Target, an antibiotic biosynthesis monooxygenase from an unclassified Shewanella: MNKVTLTGYILVPEAELKAVIEALKVHSQLTKQEPGCLSFSVTQDASNPFKFYVSETFKNQQAFDHHQQRTSHSNWALVSKNVSRHYQFNSLIKD

Starting antibody Fv, numbered sequentially along each chain: VH: QVQLVQSGAEVKKPGASVKVSCKASGYTFTDDDIHWVRQAPGQRPEWMGWIDPDDGETKYSQKFQDRVNLTRDTSASTVFMELINLRFEDTAIYYCIRETERGPWGQGTLVTVSS VL: EIVLTQSPLSLPVTLGQPASISCRSSQDLLDSDDYGGVNWFQQRPGQSPRRLIYKNSERVSGVPDRFSGSGSGTDFTLRISRVEAEDIGVYYCMQKGYSPYTFGQGTRLEIK

Backbone model:
Amino acid sequence: MNKVTLTGYILVPEAELKAVIEALKVHSQLTKQEPGCLSFSVTQDASNPFKFYVSETFKNQQAFDHHQQRTSHSNWALVSKNVSRHYQFNSLIKD
Amino acid sequence: QVQLVQSGAEVKKPGASVKVSCKASGYTFTDDDIHWVRQAPGQRPEWMGWIDPDDGETKYSQKFQDRVNLTRDTSASTVFMELINLRFEDTAIYYCIRETERGPWGQGTLVTVSS
Amino acid sequence: EIVLTQSPLSLPVTLGQPASISCRSSQDLLDSDDYGGVNWFQQRPGQSPRRLIYKNSERVSGVPDRFSGSGSGTDFTLRISRVEAEDIGVYYCMQKGYSPYTFGQGTRLEIK
Repeated sequence: MNKVTLTGYILVPEAELKAVIEALKVHSQLTKQEPGCLSFSVTQDASNPFKFYVSETFKNQQAFDHHQQRTSHSNWALVSKNVSRHYQFNSLIKD
Repeated sequence: QVQLVQSGAEVKKPGASVKVSCKASGYTFTDDDIHWVRQAPGQRPEWMGWIDPDDGETKYSQKFQDRVNLTRDTSASTVFMELINLRFEDTAIYYCIRETERGPWGQGTLVTVSS
Repeated sequence: EIVLTQSPLSLPVTLGQPASISCRSSQDLLDSDDYGGVNWFQQRPGQSPRRLIYKNSERVSGVPDRFSGSGSGTDFTLRISRVEAEDIGVYYCMQKGYSPYTFGQGTRLEIK
């Protein structure tokens, strides 16, 4: 089965930074608890406090779809609605 | 007919390790995850982790992460669960489970930890 | 981790009568994908558990239609419309939307 990897960054509006940082902590915890989440990392850029690098890997498409469903019904979806997302979607092919 | 056949009962001392095998048949071994669950006498089942037999990827319950290791041998259609640093509370029946709606569960392997 | 609380823990039932088992989750369980909702398992004496219901209400192929599941969110029910002697055992609810997968305490069904 093909792993699903999502990498890139988000840009957070200045007025929403504090709320987004707090929501990211909970979102990260919940994502890592998903049965098919293999890794999840969000790291604030050292120079630009409004930019966060994102790297996520899921076991397969079904795991990623589950992640998207959970996320779309979560507080993260509300808090992050004005965040701009700049992602690459990579599939790690095996056999 | 789909079967998961586990190795036989084990008696171990505290501090030892145990490795339980689970041989799959009747389906394509690499198609489905194998989960491990244990059940202590009179207790609810407790999930330990899963292994994808296709690539060997694993996910463990945080409770067991430091002590459990799941592996597979694709040529033998077999997964293995190793639990190290055994304690008295590890006495349980250990089951392997094919992750589909119909299962099956293996027949279970009793591991008894006794001094 | 998600706590599942079953009620009752012991359920004596007369043959041919209905039985109901409740499962309450400590958090809302998603129920629109393969990981979602609750699963119900039956464990007969001396046997491995077997799945009866997945995704709250979907009956596994080969499971008699006297078994049904219902509920959503945090409250879920397994119902047996007419209890038969072969139904003796322990019933568990289980969730797999969050790691670790967790089970309820079990409900022991007995014929009285």

The site comprised two helical stretches of the target, around Q33 and from Q62 to H73, with adjoining loops and strands. Acidic residues of the heavy chain faced target K3, K59 and K94, while the light chain covered target Q33, P35, H66, Q69 and R70. All structures and binding outcomes here were computed, not measured. Each mutant was made from the incumbent, the best design so far, and compared with it.

## Mutant 1: CDR-L3

Light S99->K was predicted to bind less tightly than the starting design. The serine had rested against target Q33, sharing a backbone-to-backbone hydrogen bond. Lysine could not be placed reliably, and may have been too long for this close approach.

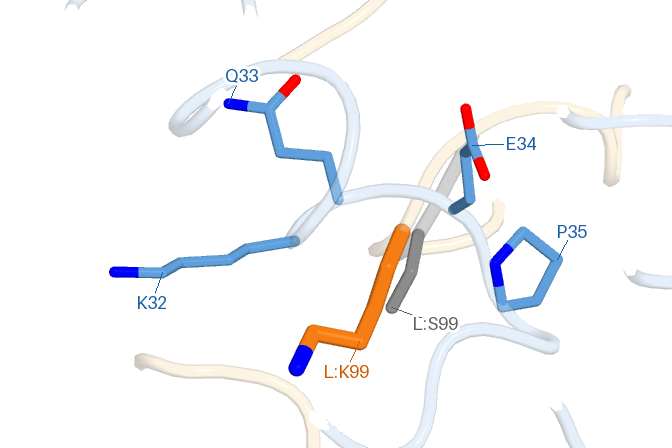
Light S99->K near target Q33 and P35, with the old side chain gray, the new orange and the target's residues blue. Here and below, any dashes link polar atoms that lie close in one sampled model; the discussion ignores those that don't recur across predictions.

## Mutant 2: CDR-H2 and CDR-L3

For heavy D54->L/E57->L/K59->I with light Y98->R, the prediction was reduced binding. No dependable pose emerged. The aliphatic replacements could not reproduce the salt bridges to target K94 and K3, or heavy K59's hydrogen bonds to the backbone of target K32, E34 and C37.

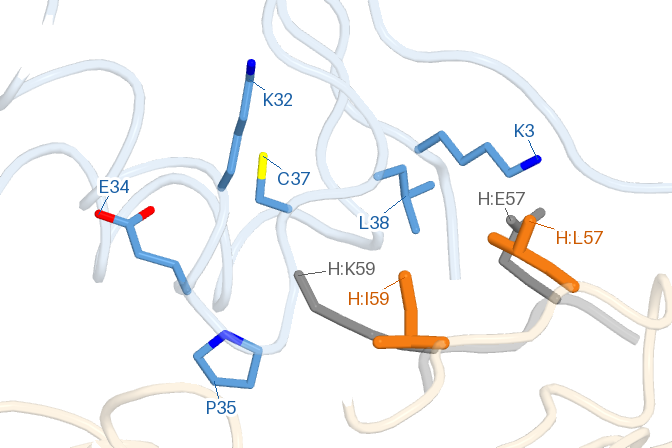
Heavy K59->I and E57->L beside target K3, K32, E34 and C37.

## Mutant 3: CDR-H1 and CDR-L1

Heavy D33->N with light L30->I/D33->E/Y35->T diminished predicted binding. The pose was uncertain, but asparagine removed the charge paired with target K59, and threonine probably could not span target P35, Q62 and H66 as tyrosine had.

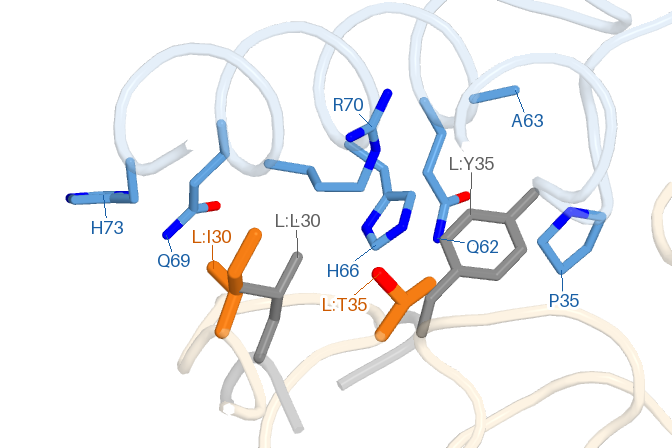
Light Y35->T and L30->I with target P35, Q62, H66, Q69 and R70.

## Mutant 4: CDR-L1 and CDR-L3

Light L30->S/K96->N/G97->L/Y98->F was predicted to bind far more tightly, and became the incumbent. Light Y98 had lain against target R70, whereas phenylalanine met target Q33. Light L97 brushed target Q33, P35 and H66, without the glycine's backbone hydrogen bond to the last. Light S30 gave up the leucine's contacts with target Q69 and R70, and light N96, like the lysine, only grazed target P35.

Elsewhere, light D33 gained contact with target Q69, and heavy E57 shifted its packing from target L38 to K3. The loops may have settled better overall, but the contacts did not explain so large a gain, and no single mutation could be credited.

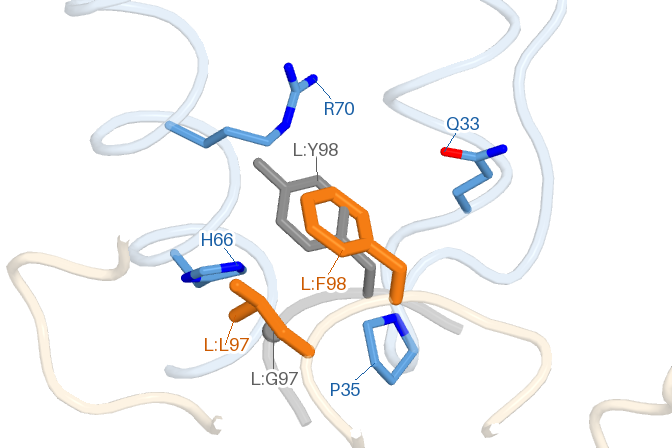
Light Y98->F and G97->L among target Q33, P35, H66 and R70.

## Mutant 5: CDR-H2, CDR-L1 and CDR-L3

With heavy D52->G/D54->V and light D33->E/L97->R, the computed verdict was much weaker binding. No trustworthy pose was found. Glycine could not retain heavy D52's salt bridge to target K59, and the longer glutamate may have disturbed light D33's hydrogen bond to target H66.

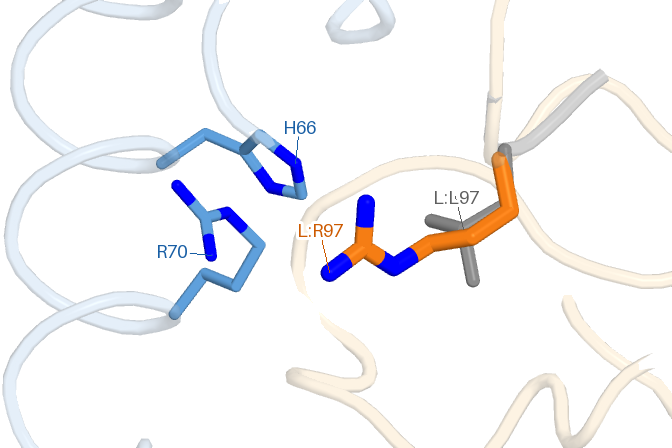
Light L97->R near target H66 and R70.

## Mutant 6: CDR-L1

Light D33->F greatly diminished predicted binding. The ring lay against target H66, Q69 and R70 but lacked the aspartate's hydrogen bond to target H66. Nearby, light S32 lost its hydrogen bond to target Q69, and light Y35 its contact with target A63. Although heavy D54 and D55 gained contacts with target K94, added surface apparently could not replace the polar fit along this helix.

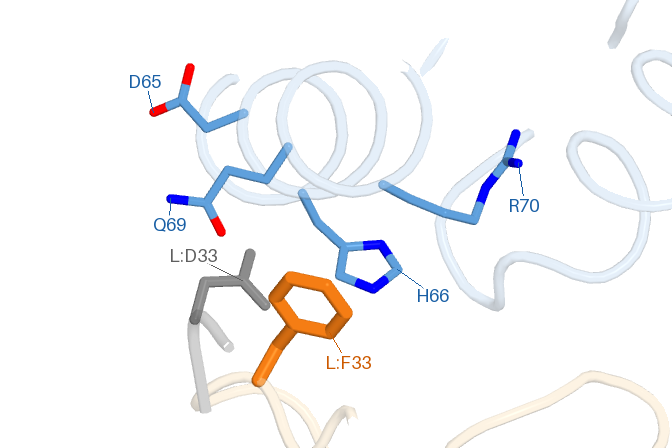
Light D33->F beside target H66, Q69 and R70.

## Mutant 7: CDR-H2 and CDR-L3

Heavy W50->E/D52->Q/D55->F with light F98->N was expected to bind far less tightly. Its pose was unresolved. Heavy W50 had hydrogen-bonded to the backbone of target P35 and covered target L38 and K59, a dual role ill suited to glutamate. Also removed were the charge of heavy D52, heavy D55's hydrogen bond to the target M1 backbone, and the ring against target Q33.

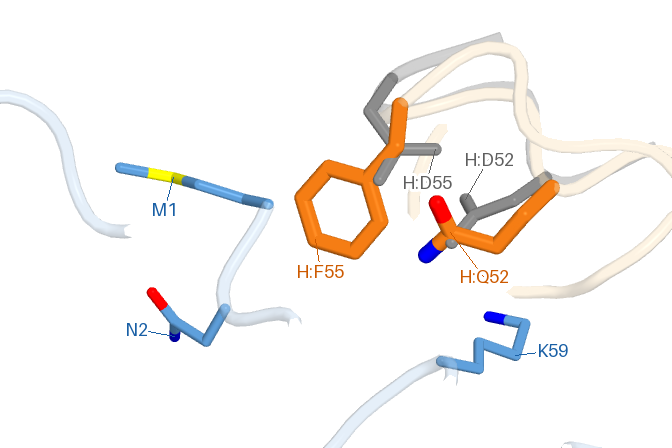
Heavy D55->F and D52->Q, laid onto the incumbent's pose, with target M1, N2 and K59.

## Mutant 8: CDR-H2

For heavy E57->Q, the prediction was little change, and the incumbent stayed. The salt bridge to target K3 became a hydrogen bond, and glutamine also lay against target L38. A neutral polar group of similar reach seemed sufficient.

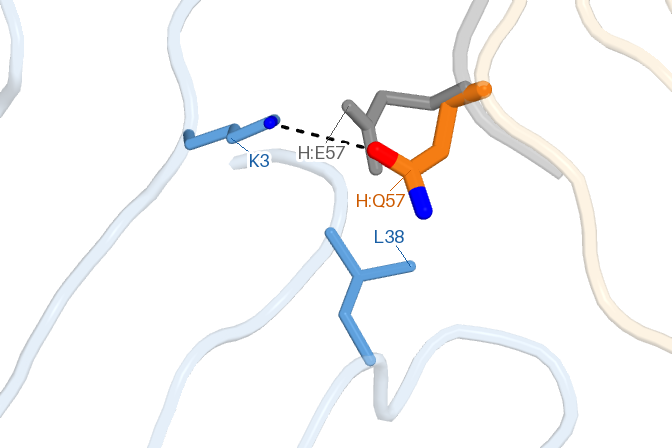
Heavy E57->Q with target K3 and L38.

## Mutant 9: CDR-L3

Light S99->M lowered predicted binding. Methionine kept the backbone hydrogen bond to target Q33 and additionally reached target P35, while heavy E57 shifted its packing from target K3 to L38. These contacts did not explain the loss, though together with the lysine result it suggested that long side chains fitted poorly.

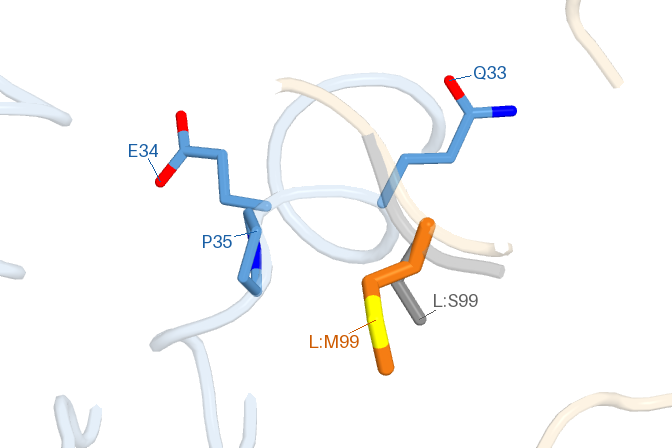
Light S99->M beside target Q33, E34 and P35.

## Mutant 10: CDR-H2, CDR-L1 and CDR-L3

Heavy K59->E with light S32->P/F98->V/S99->T was modelled as binding far less tightly. No reliable pose was obtained. Glutamate could not donate heavy K59's hydrogen bonds to the target's backbone carbonyls and might repel them, while proline lacked the hydroxyl available to target Q69.

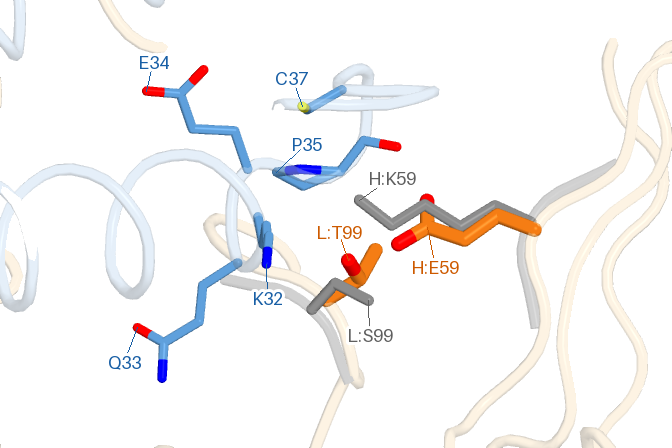
Heavy K59->E and light S99->T, laid onto the incumbent's pose, with target K32 through P35 and C37.

## Mutant 11: CDR-L1 and CDR-L3

For light S30->A/Y35->F/G37->S/F98->Y, the prediction was sharply reduced binding, with no settled pose. Light S30 and G37 had made no steady target contact. The lost hydroxyl at light 35, the restored one at light 98, or a change in loop shape could each have contributed.

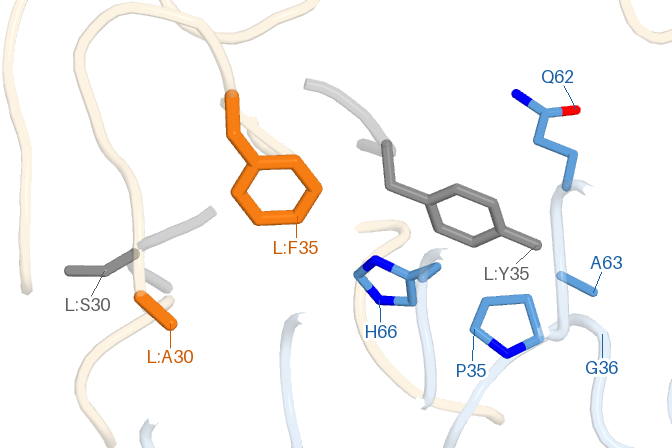
Light Y35->F and S30->A, laid onto the incumbent's pose, near target P35, Q62, A63 and H66.

## Mutant 12: CDR-L1 and CDR-L3

Light S32->N/Y35->E/L97->Y/F98->L strongly diminished computed binding. The pose remained undetermined. The mutations removed the rings facing target P35 and Q33 and enlarged light 97, leaving lost packing and crowding both plausible.

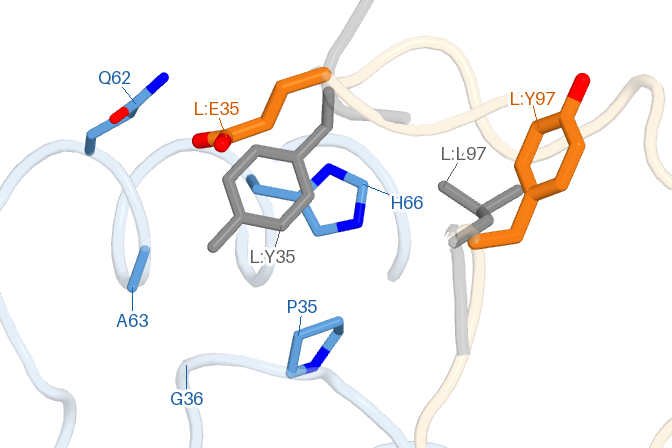
Light Y35->E and L97->Y, laid onto the incumbent's pose, near target P35, Q62, A63 and H66.

## Mutant 13: CDR-H2

Heavy E57->W was predicted to bind far less tightly, and yielded no credible pose. Since glutamine had been tolerated, lost charge alone was an unlikely cause. More probably, the bulky indole did not fit beside target K3 and L38, and offered the lysine no hydrogen-bond acceptor.

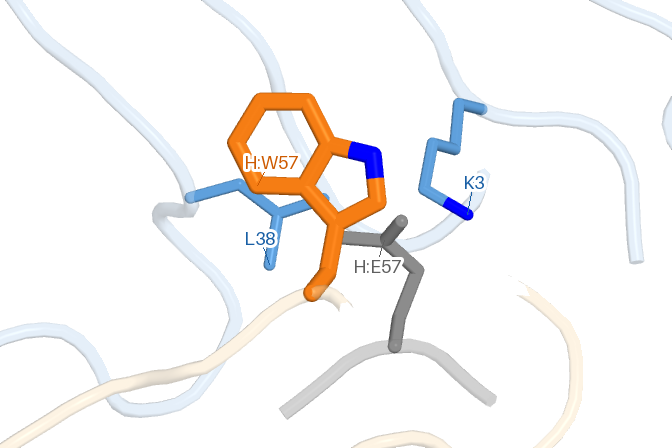
Heavy E57->W near target K3 and L38.

## Mutant 14: CDR-L3

For light F98->W, the prediction was enhanced binding, making it the incumbent. Phenylalanine had met only target Q33, whereas tryptophan also reached target L30 and R70. Heavy D55 gained contact with target K94 as well. The broader ring probably helped by bridging the helical stretches, its flat face suiting leucine, glutamine and arginine alike.

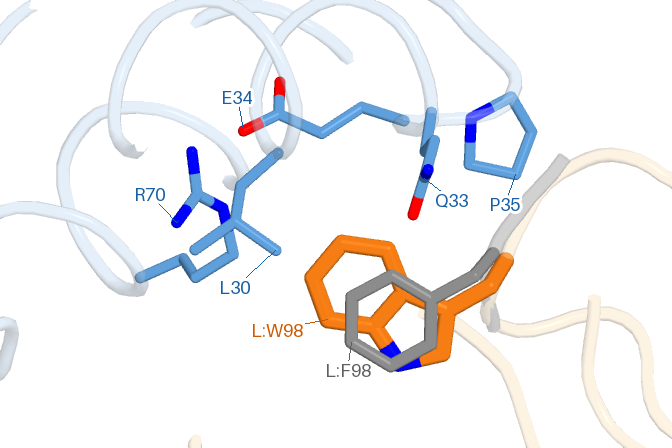
Light F98->W among target L30, Q33 and R70.

## Mutant 15: CDR-L1

Light Y35->H greatly diminished predicted binding. Tyrosine had spanned target P35, Q62, A63 and H66, but histidine retained only the last. The smaller, more polar ring apparently left the proline and alanine poorly covered.

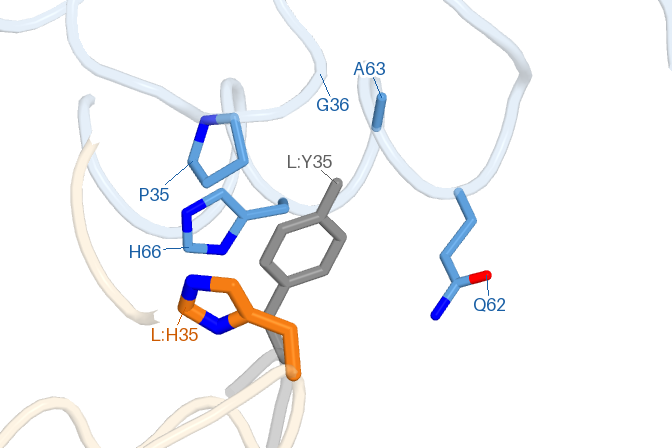
Light Y35->H with target P35, Q62, A63 and H66.

## The resulting design

The best design was mutant 14, carrying light L30->S/K96->N/G97->L/Y98->W and an unchanged heavy chain. It was predicted to bind far better than the start, with moderate confidence in the modelled interface.

Its sequence: VH: QVQLVQSGAEVKKPGASVKVSCKASGYTFTDDDIHWVRQAPGQRPEWMGWIDPDDGETKYSQKFQDRVNLTRDTSASTVFMELINLRFEDTAIYYCIRETERGPWGQGTLVTVSS VL: EIVLTQSPLSLPVTLGQPASISCRSSQDLSDSDDYGGVNWFQQRPGQSPRRLIYKNSERVSGVPDRFSGSGSGTDFTLRISRVEAEDIGVYYCMQNLWSPYTFGQGTRLEIK

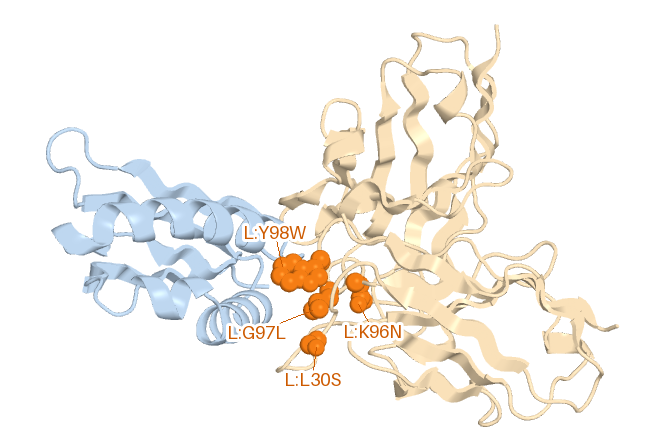
The final complex, with the target pale blue, the binder pale orange and side chains differing from the start as orange spheres.

In the light chain, the predictions favored broad aromatics at two places: tryptophan at 98, spanning target L30, Q33 and R70, and tyrosine at 35, covering target P35, Q62, A63 and H66. Alongside them they favored small polar residues, with light D33 hydrogen-bonding to target H66 and light S99 close against target Q33.

In the heavy chain, they favored glutamate or glutamine at 57, facing target K3. The favored design also kept heavy D33 and D52 paired with target K59, heavy W50 over target L38, and heavy K59 bonded to the target backbone, although these were changed only in combination with other mutations.

The predictions argued against tryptophan at heavy 57, phenylalanine at light 33, histidine at light 35 and long side chains at light 99. Added bulk was favored where it bridged the helical stretches, but not where it displaced a polar partner.